# Side-chain preferences of a minibinder against a putative acetyltransferase

The target is a putative acetyltransferase from Streptomycetaceae. Its binding site spans helices, strands and loops, and mixes aromatic and aliphatic surfaces with charged side chains.

Target sequence: MPATTTFADKPTLLGAKVLLRPVRPEEDLPMLRVMLNDPDVLRYTSDAYTPVAPAWDEAMERRITDWYTTRNDQPDRLDLIVVDRATGRGVGEVVLNEWDEPNRACNLRIALGPDGRDRGLGTEAVRLLTDHALRALGLNRVSLSVYAFNERGRRAYEKAGFQVEGVRRQVLRWGDEWIDDIDMAALADHWT

Starting 63-residue minibinder: MRKVELLRRALESGEDAEDDDYKIVVKPELSKRGDPVTRAFLFEKVDGKLELIRERILDNGPD

Predicted complex (target, then binder):
């Protein structure tokens, strides 16, 4: 068995369609701005009672920059940029967080921008990072949740090797409708 | 259409989605813990104006 594991080491993981690598703030911030707090998205703020988001200002820019320049120093999470090997461009990020060391478990999250969707990049990124967690880091369990209406997301996680463990019913109210959440996991003993 | 279906469409495209009665706006952001998430807004169209009904932080999927 591997010795005590940690997320302090930020690897580069190579797949067929994607490369996962540590954040490079100078290179990645333009893509991350498009994904996270693009000023063009702010034009959707209405003159209603609460602005959706403020204009892209210096405080916003500094917060985003601070978050991504410190990612590689955080030993309790593992954030990697998803790079599309066909273009060489970063298209999102995949994350292990909520590290539960006594139980050898963690949570997985992924976010892809428009250029990373509908091409199998997310499935491969999830599989690469989950493989790293279960095999290289010696974790026993990687878990996540996906809203029930997100059928593409659920199918992508299933293709990556995750299995449904349960449904948390009506976790979010959305107008007069309710949204279920699906819990999924990948376990070391069944990882192929 | 169902408001959840409009939400699904907006999340899949990364763009607004709407019908005659409702509009969904999605905006990526970072959570308090630094995780990439999506903030989603549900507006109802009333007399030519948008009225905010609900605002939620949602996790993005792999697709």
């Amino acid at each position: 068995m591997p010795a005590t594991t940690t997320f302090a080491d930020k690897p580069t993981l190579l797949g067929a369609k994607v490369l996962l690598r540590p954040v490079r703030p100078e290179e990645d911030l333009p893509m991350l701005r498009v994904m996270l707090n693009d000023p063009d998205v702010l034009r959707y703020t209405s003159d209603a009672y609460t602005p959706v988001a403020p204009a892209w200002d210096e405080a916003m820019e500094r917060r985003i920059t601070d978050w991504y320049t410190t990612r590689n120093d955080q030993p309790d999470r593992l954030d990697l940029i998803v790079v599309d090997r066909a273009t060489g461009r970063g298209v999102g990020e995949v994350v292990l967080n909520e590290w539960d060391e006594p139980n050898r478990a963690c949570n997985l999250r992924i976010a892809l921008g428009p250029d990373g969707r509908d091409r199998g990049l997310g499935t491969e990124a999830v599989r690469l990072l989950t493989d790293h967690a279960l095999r290289a880091l010696g974790l026993n369990r990687v878990s996540l949740s996906v809203y029930a209406f997100n059928e593409r997301g659920r199918r992508a996680y299933e293709k990556a090797g995750f299995q449904v463990e349960g449904v948390r019913r009506q976790v979010l109210r959305w107008g007069d409708e309710w949204i279920d959440d699906i819990d999924m996991a990948a376990l070391a003993d069944h990882w192929t | 259409m169902r408001k959840v279906e409009l939400l699904r469409r907006a999340l899949e495209s990364g763009e607004d989605a709407e019908d005659d009665d409702y509009k969904i706006v999605v905006k990526p952001e970072l959570s308090k813990r630094g995780d990439p998430v999506t903030r989603a807004f549900l507006f109802e169209k009333v007399d030519g104006k948008l009225e905010l009904i609900r605002e939620r932080i949602l996790d993005n999927g792999p697709d």

All structures and binding outcomes described here come from computational prediction, not from measurement. Each candidate is made from the current lead, initially the starting design, and compared with it. Residues belong to the binder unless identified as the target's.

## The first strand and the following loop

Against the current lead, the Lys27 to Gly candidate loses on predicted affinity. Lys27, in the first strand, hydrogen-bonds to target Asn37 and rests against target Val41. The candidate has no reliable bound model, but glycine cannot supply these side-chain contacts and may also loosen the strand.

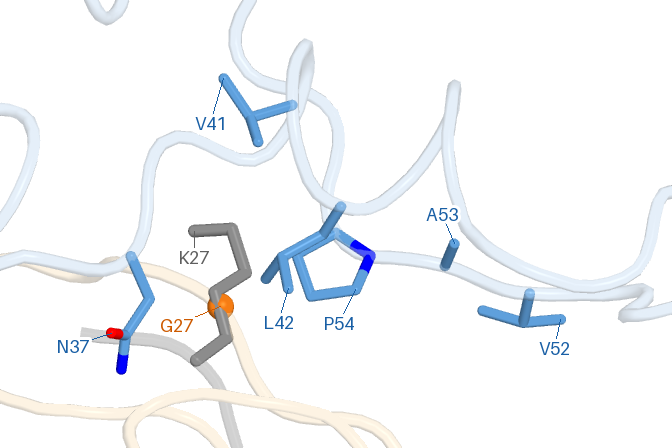
Lys27 to Gly near target Asn37 and Val41, with the old side chain in gray, the new residue in orange and target residues in blue. Throughout, dashed lines are the polar contacts of just the one model drawn; a bond that most other predictions lack is treated as absent in the text.

The Asp35 to Thr candidate is predicted to be a weaker binder. This loop aspartate forms salt bridges with target Arg77 and Arg109 and a hydrogen bond with target Asn97. Threonine removes the charge and adds a branch next to the backbone. Either could matter, as the candidate's placement is uncertain.

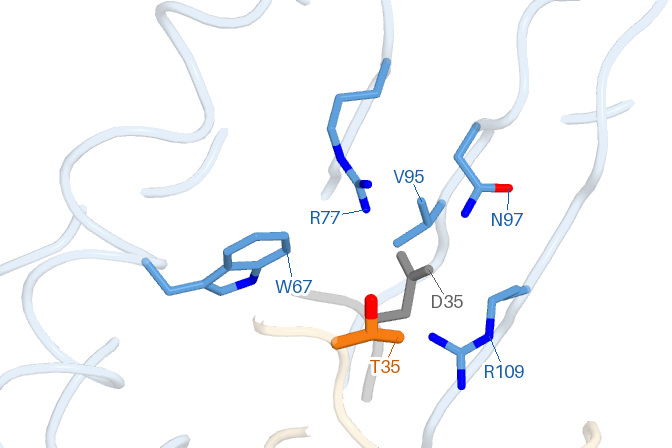
Asp35 to Thr beside target Arg77, Asn97 and Arg109.

## The helix, third strand and tail

Together, Val4 to Arg, Arg54 to Gly and Pro62 to Asn appear to impair modelled binding. In the current lead, Val4 in the helix meets target Phe149, Arg54 in the third strand lies against target Trp174, and Pro62 in the tail contacts a largely nonpolar patch including target Ile110 and Tyr157. Lost packing is plausible, but no dependable complex emerges and the effects cannot be separated.

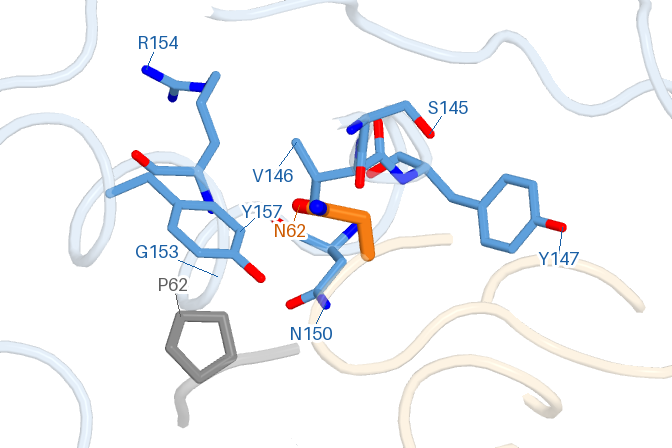
Pro62 to Asn, overlaid on the earlier design's pose, near target Asn150, Gly153 and Tyr157.

The candidate combining Glu51 to Val, Asn60 to Lys and Asp63 to Ile outperforms the current lead in predicted binding. None of the replaced residues engages the target much. Lys60 now forms a salt bridge with target Asp181 and a hydrogen bond with target Ser145, despite the like charge of target Arg168 nearby. Ile63 settles against target Ile110, Gly122, Ala156 and Tyr157, a surface better suited to a hydrocarbon than to a carboxylate, while Val51 only grazes target Ala48.

These gains probably outweigh the loss of some Pro62 packing and of the salt bridge between Asp59 and target Arg109, although no substitution is tested alone. All three are carried forward.

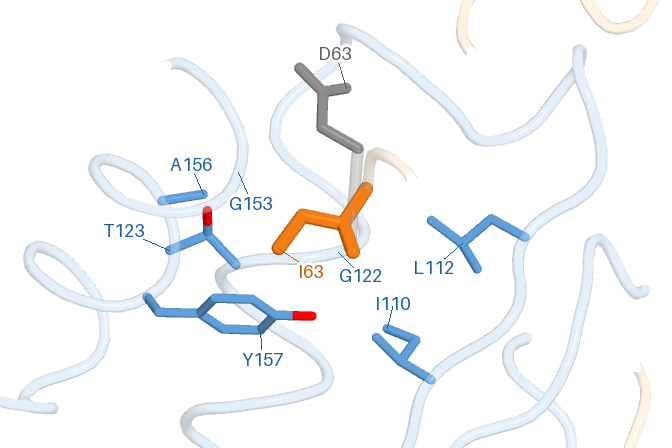
Asp63 to Ile among target Ile110, Gly122, Ala156 and Tyr157.

Against this new lead, Leu52 to Ala loses on computed affinity. Leu52, in the third strand, only brushes target Tyr49, and alanine makes no persistent contact. So small a change at the interface does not readily explain the result.

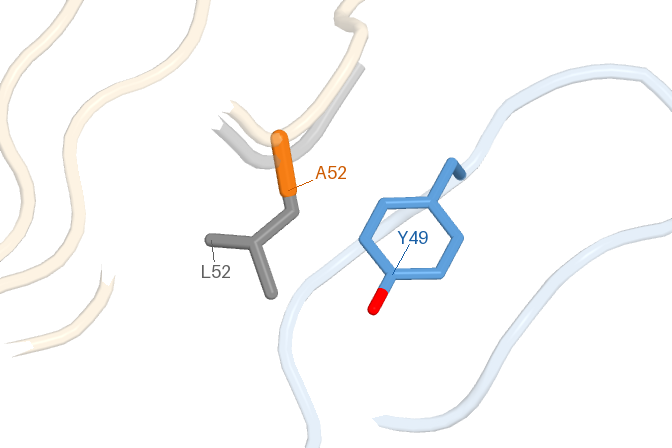
Leu52 to Ala near target Tyr49.

With Asp35 to Gly and Arg54 to His, the design is expected to be a stronger binder. Arg54 sits close to the like charge of target Arg173. Histidine, mostly neutral, instead hydrogen-bonds to that arginine and to the backbone of target Gly175, while staying against target Trp174. Gly35 gives up the salt bridges to target Arg77 and Arg109 but also removes a negative charge near target Asp79.

Given the earlier threonine result, glycine may suit this loop better than a branched residue, or His54 may offset a cost at position 35. Both substitutions are retained.

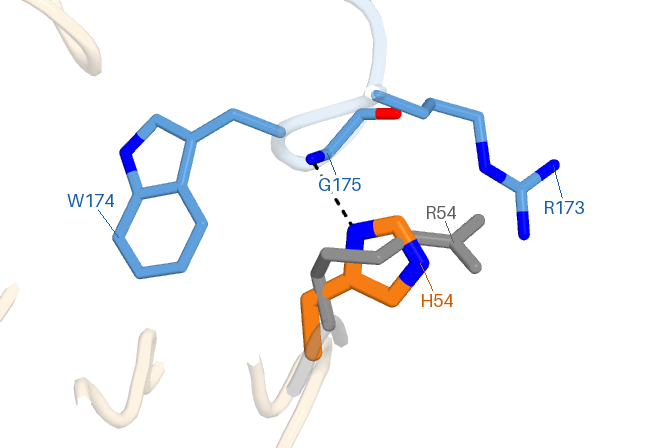
Arg54 to His beside target Arg173, Trp174 and Gly175.

## Around target Phe149 and Trp174

Leu7 to Asn appears to impair predicted binding severely. Leu7 projects from the helix onto target Phe149 and Trp174. The candidate cannot be placed with confidence, but a polar amide is probably a poor replacement for leucine against these aromatic rings.

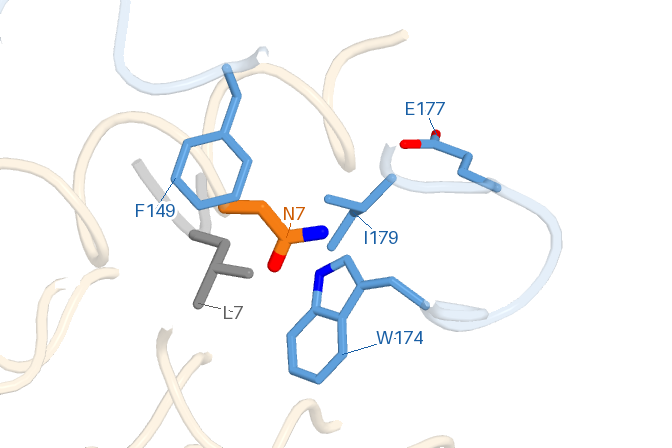
Leu7 to Asn, overlaid on the earlier design's pose, with target Phe149 and Trp174.

The candidate carrying Met1 to Lys, Ile24 to Trp and His54 to Tyr greatly underperforms the current lead in modelled binding. Met1 touches target Glu177, while Ile24 and His54 both adjoin target Trp174. Larger rings might crowd that tryptophan and disrupt the hydrogen bonds at position 54, though no trustworthy complex is available to show which substitution is responsible.

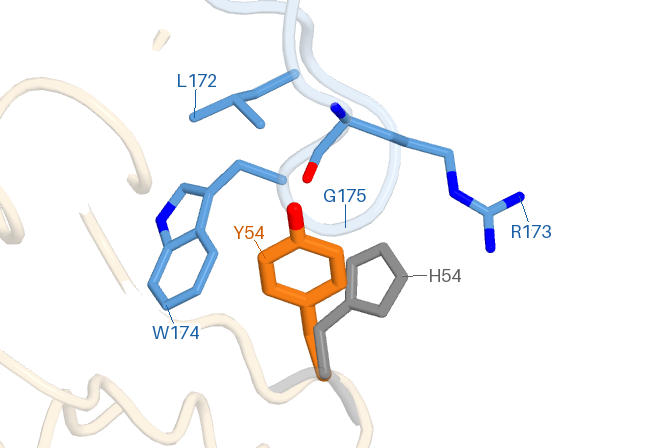
His54 to Tyr, overlaid on the earlier design's pose, with target Arg173, Trp174 and Gly175.

Leu7 to Val with Ile53 to Pro loses heavily on predicted affinity, and its binding geometry is unresolved. Valine is nonpolar but may fall short of target Phe149 and Trp174, which leucine reaches. Ile53 scarcely meets target Gly175, yet proline removes a backbone hydrogen-bond donor and could distort the third strand. Either change might account for the loss.

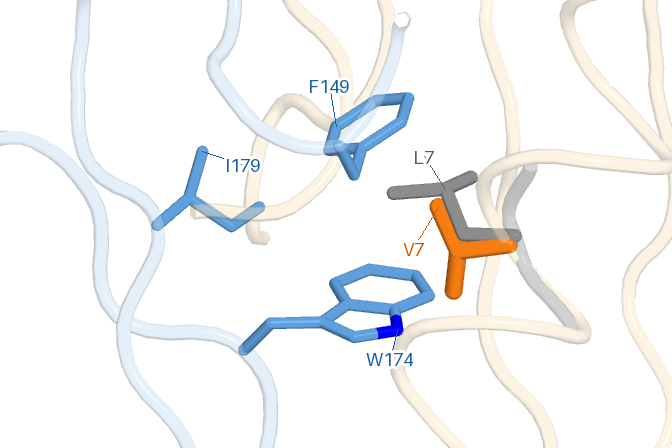
Leu7 to Val, overlaid on the earlier design's pose, with target Phe149, Trp174 and Ile179.

## Across the sheet and its loops

The combination of Pro36 to Tyr, Phe41 to Leu and Asp59 to Trp is predicted to be a weaker binder. In the second strand, Tyr36 keeps proline's contact with target Ala111 and its backbone hydrogen bond to target Arg109, but trades target Glu93 for target Leu36. Position 41 stays marginal to the interface. In the tail, Trp59 lacks the aspartate's hydrogen bond to target Tyr147, one possible contributor to the decline.

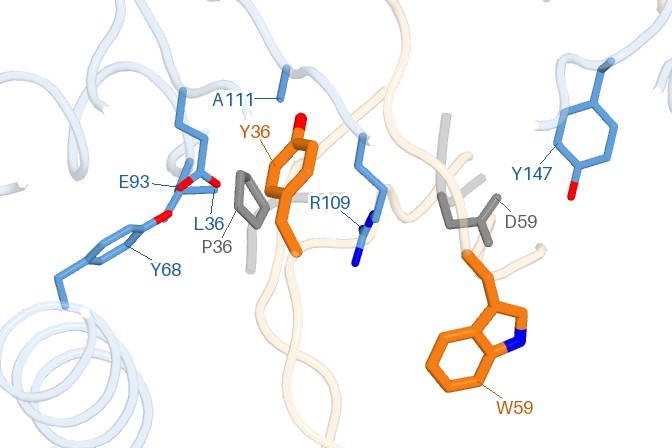
Pro36 to Tyr and Asp59 to Trp with target Leu36, Glu93, Arg109 and Tyr147.

Lys27 to Arg, Pro28 to Val and Lys49 to Met together appear to impair computed binding. In the current lead, Lys27 hydrogen-bonds to the backbone of target Asp40, whereas Arg27 lies against target Ala53 instead. Val28 preserves contact with target Leu36, and position 49 remains peripheral. The missing hydrogen bond or the loss of proline's rigidity may contribute.

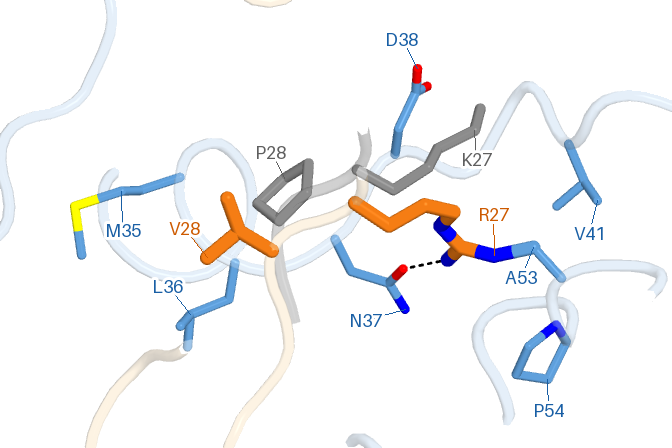
Lys27 to Arg and Pro28 to Val near target Leu36, Val41 and Ala53.

In predicted binding, the Leu42 to Val candidate falls far below the current lead. Leu42 extends from the second strand to target Trp174, and the candidate has no well-defined bound arrangement. Since valine generally suits strands, the likelier problem is insufficient reach or an ill-fitting shape against the indole ring.

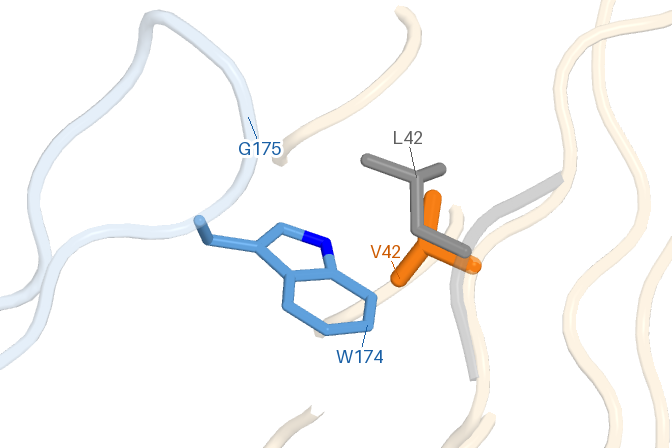
Leu42 to Val, overlaid on the earlier design's pose, with target Trp174 and Gly175.

Against the current lead, Ser31 to Asp with Leu42 to Gln loses by a wide margin on expected affinity. The loop residue Ser31 makes a backbone hydrogen bond to target Arg63, and Leu42 provides a nonpolar surface for target Trp174. The new contacts are uncertain, but glutamine's polar tip may be unsuitable beside that ring.

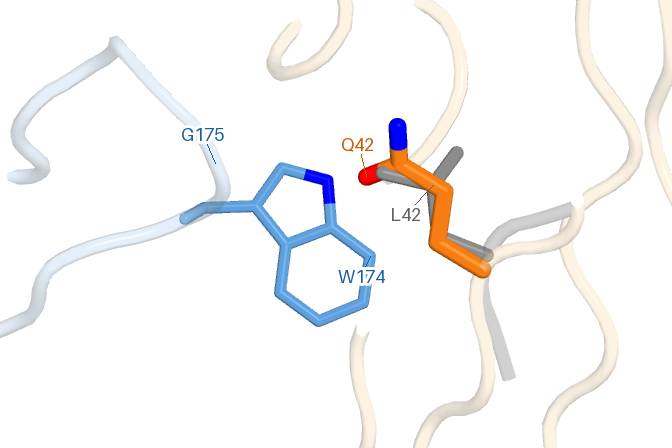
Leu42 to Gln beside target Trp174 and Gly175.

The candidate with Phe43 to Trp, Lys49 to Arg and Ile63 to Thr is modelled as a weaker binder. Trp43 gives up phenylalanine's packing against target Leu42 and only skims target Tyr44 and Ser46, while Arg49 stays at the rim. Thr63 retains contact with target Ile110 and Tyr157 but not with target Gly122 or Ala156. Reduced nonpolar packing at position 43, position 63 or both is a reasonable explanation.

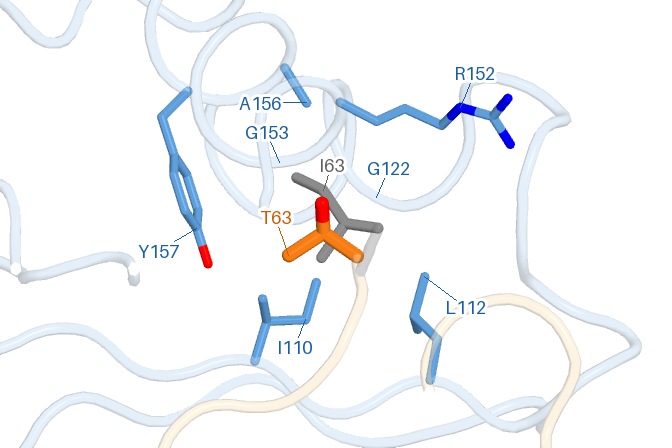
Ile63 to Thr among target Ile110, Gly122, Ala156 and Tyr157.

Ser31 to Asp alone appears to have essentially no effect on predicted binding, and it is not retained. The backbone hydrogen bond to target Arg63 disappears, with small rearrangements elsewhere. That bond therefore seems dispensable, which points to Leu42 to Gln as the main cause of the earlier pair's large loss.

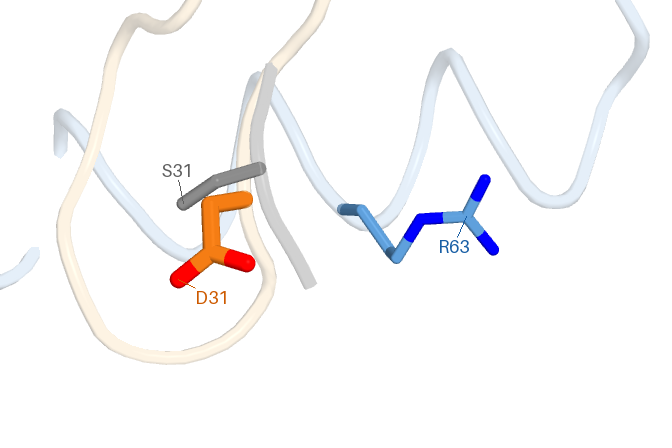
Ser31 to Asp near target Arg63.

The candidate combining Asp16 to Asn, Ile24 to Trp and Pro36 to Ala markedly underperforms the current lead in computed binding and gives no credible complex. Asp16 has no stable partner, Ile24 adjoins target Trp174, and Pro36 rests on target Glu93 and Ala111. Trp24 is shared with an earlier large loss, which suggests crowding without isolating it as the cause.

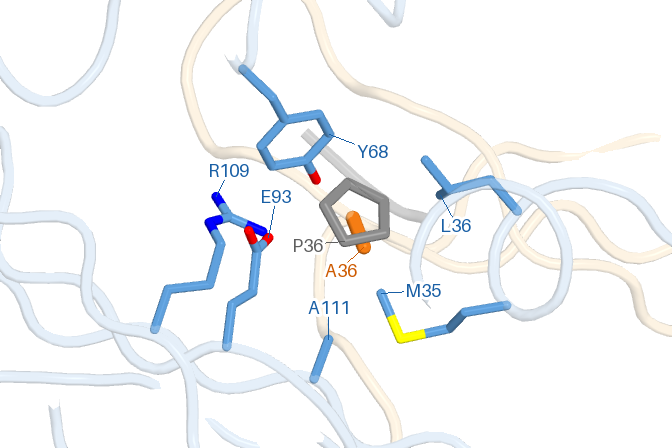
Pro36 to Ala with target Glu93, Arg109 and Ala111.

Against the current lead, Asp16 to Pro wins by a wide margin on predicted affinity. In the loop after the helix, where aspartate makes no lasting contact, proline lies against target Tyr44. Nearby, Glu12 gains a backbone hydrogen bond to target Arg117. Proline rings pair well with aromatic faces and restrict backbone motion, so both packing and a more ordered loop may contribute. The substitution is carried forward.

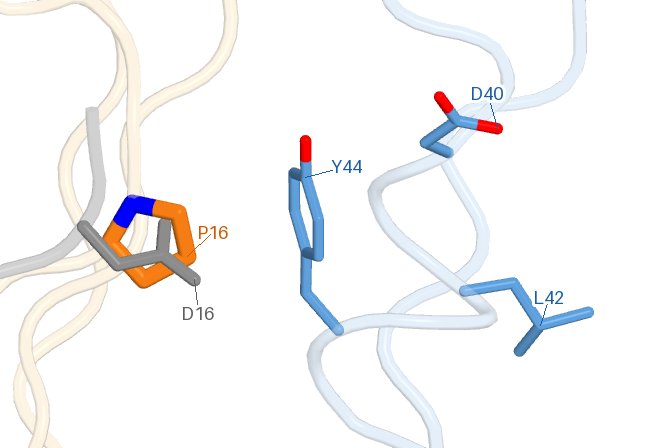
Asp16 to Pro near target Asp40, Leu42 and Tyr44.

The Ile24 to Val candidate is predicted to be a far weaker binder. Ile24 reaches from the first strand to target Trp174, and valine is shorter by just one carbon. No reliable bound model results, but together with the tryptophan-bearing candidates, this suggests a narrow tolerance for size at position 24.

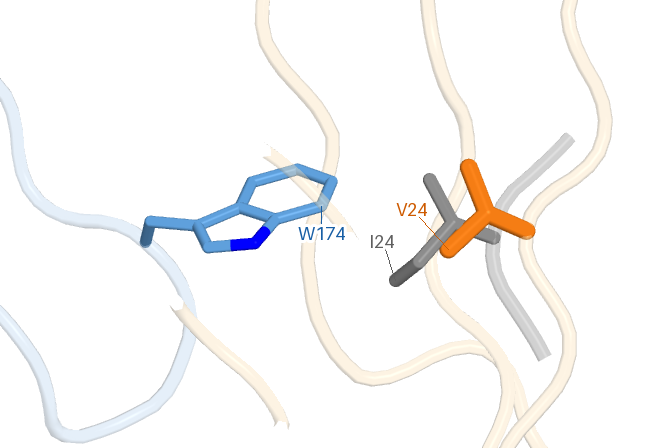
Ile24 to Val, overlaid on the earlier design's pose, beside target Trp174.

## The whole interface

The best design of the series carries Asp16 to Pro, Asp35 to Gly, Glu51 to Val, Arg54 to His, Asn60 to Lys and Asp63 to Ile. Its predicted binding is far better than that of the starting design, and its interface is modelled with confidence.

Final sequence: MRKVELLRRALESGEPAEDDDYKIVVKPELSKRGGPVTRAFLFEKVDGKLVLIHERILDKGPI

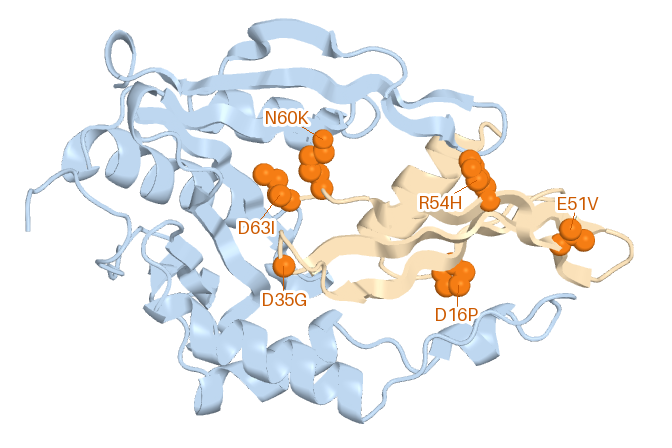
The final complex, with the target in pale blue, the binder in pale orange and side chains that differ from the start as orange spheres.

The predictions favor closely fitted aliphatic side chains around target Trp174: isoleucine at position 24 and leucine at positions 7 and 42, with Leu7 also covering target Phe149. They also favor proline at position 16, against target Tyr44. With support only from combined substitutions, they favor histidine at 54 to hydrogen-bond with target Arg173, glycine at 35, lysine at 60 near target Asp181, and isoleucine at 63 on the patch around target Ile110 and Tyr157. Lys27 and Leu52 are best kept, whereas position 31 tolerates aspartate.

The changes to avoid, on these predictions, are chiefly shorter or polar replacements for the aliphatic residues around target Trp174, along with threonine at 35. Tryptophan at 24 and proline within the third strand are also suspect, although neither is tested alone.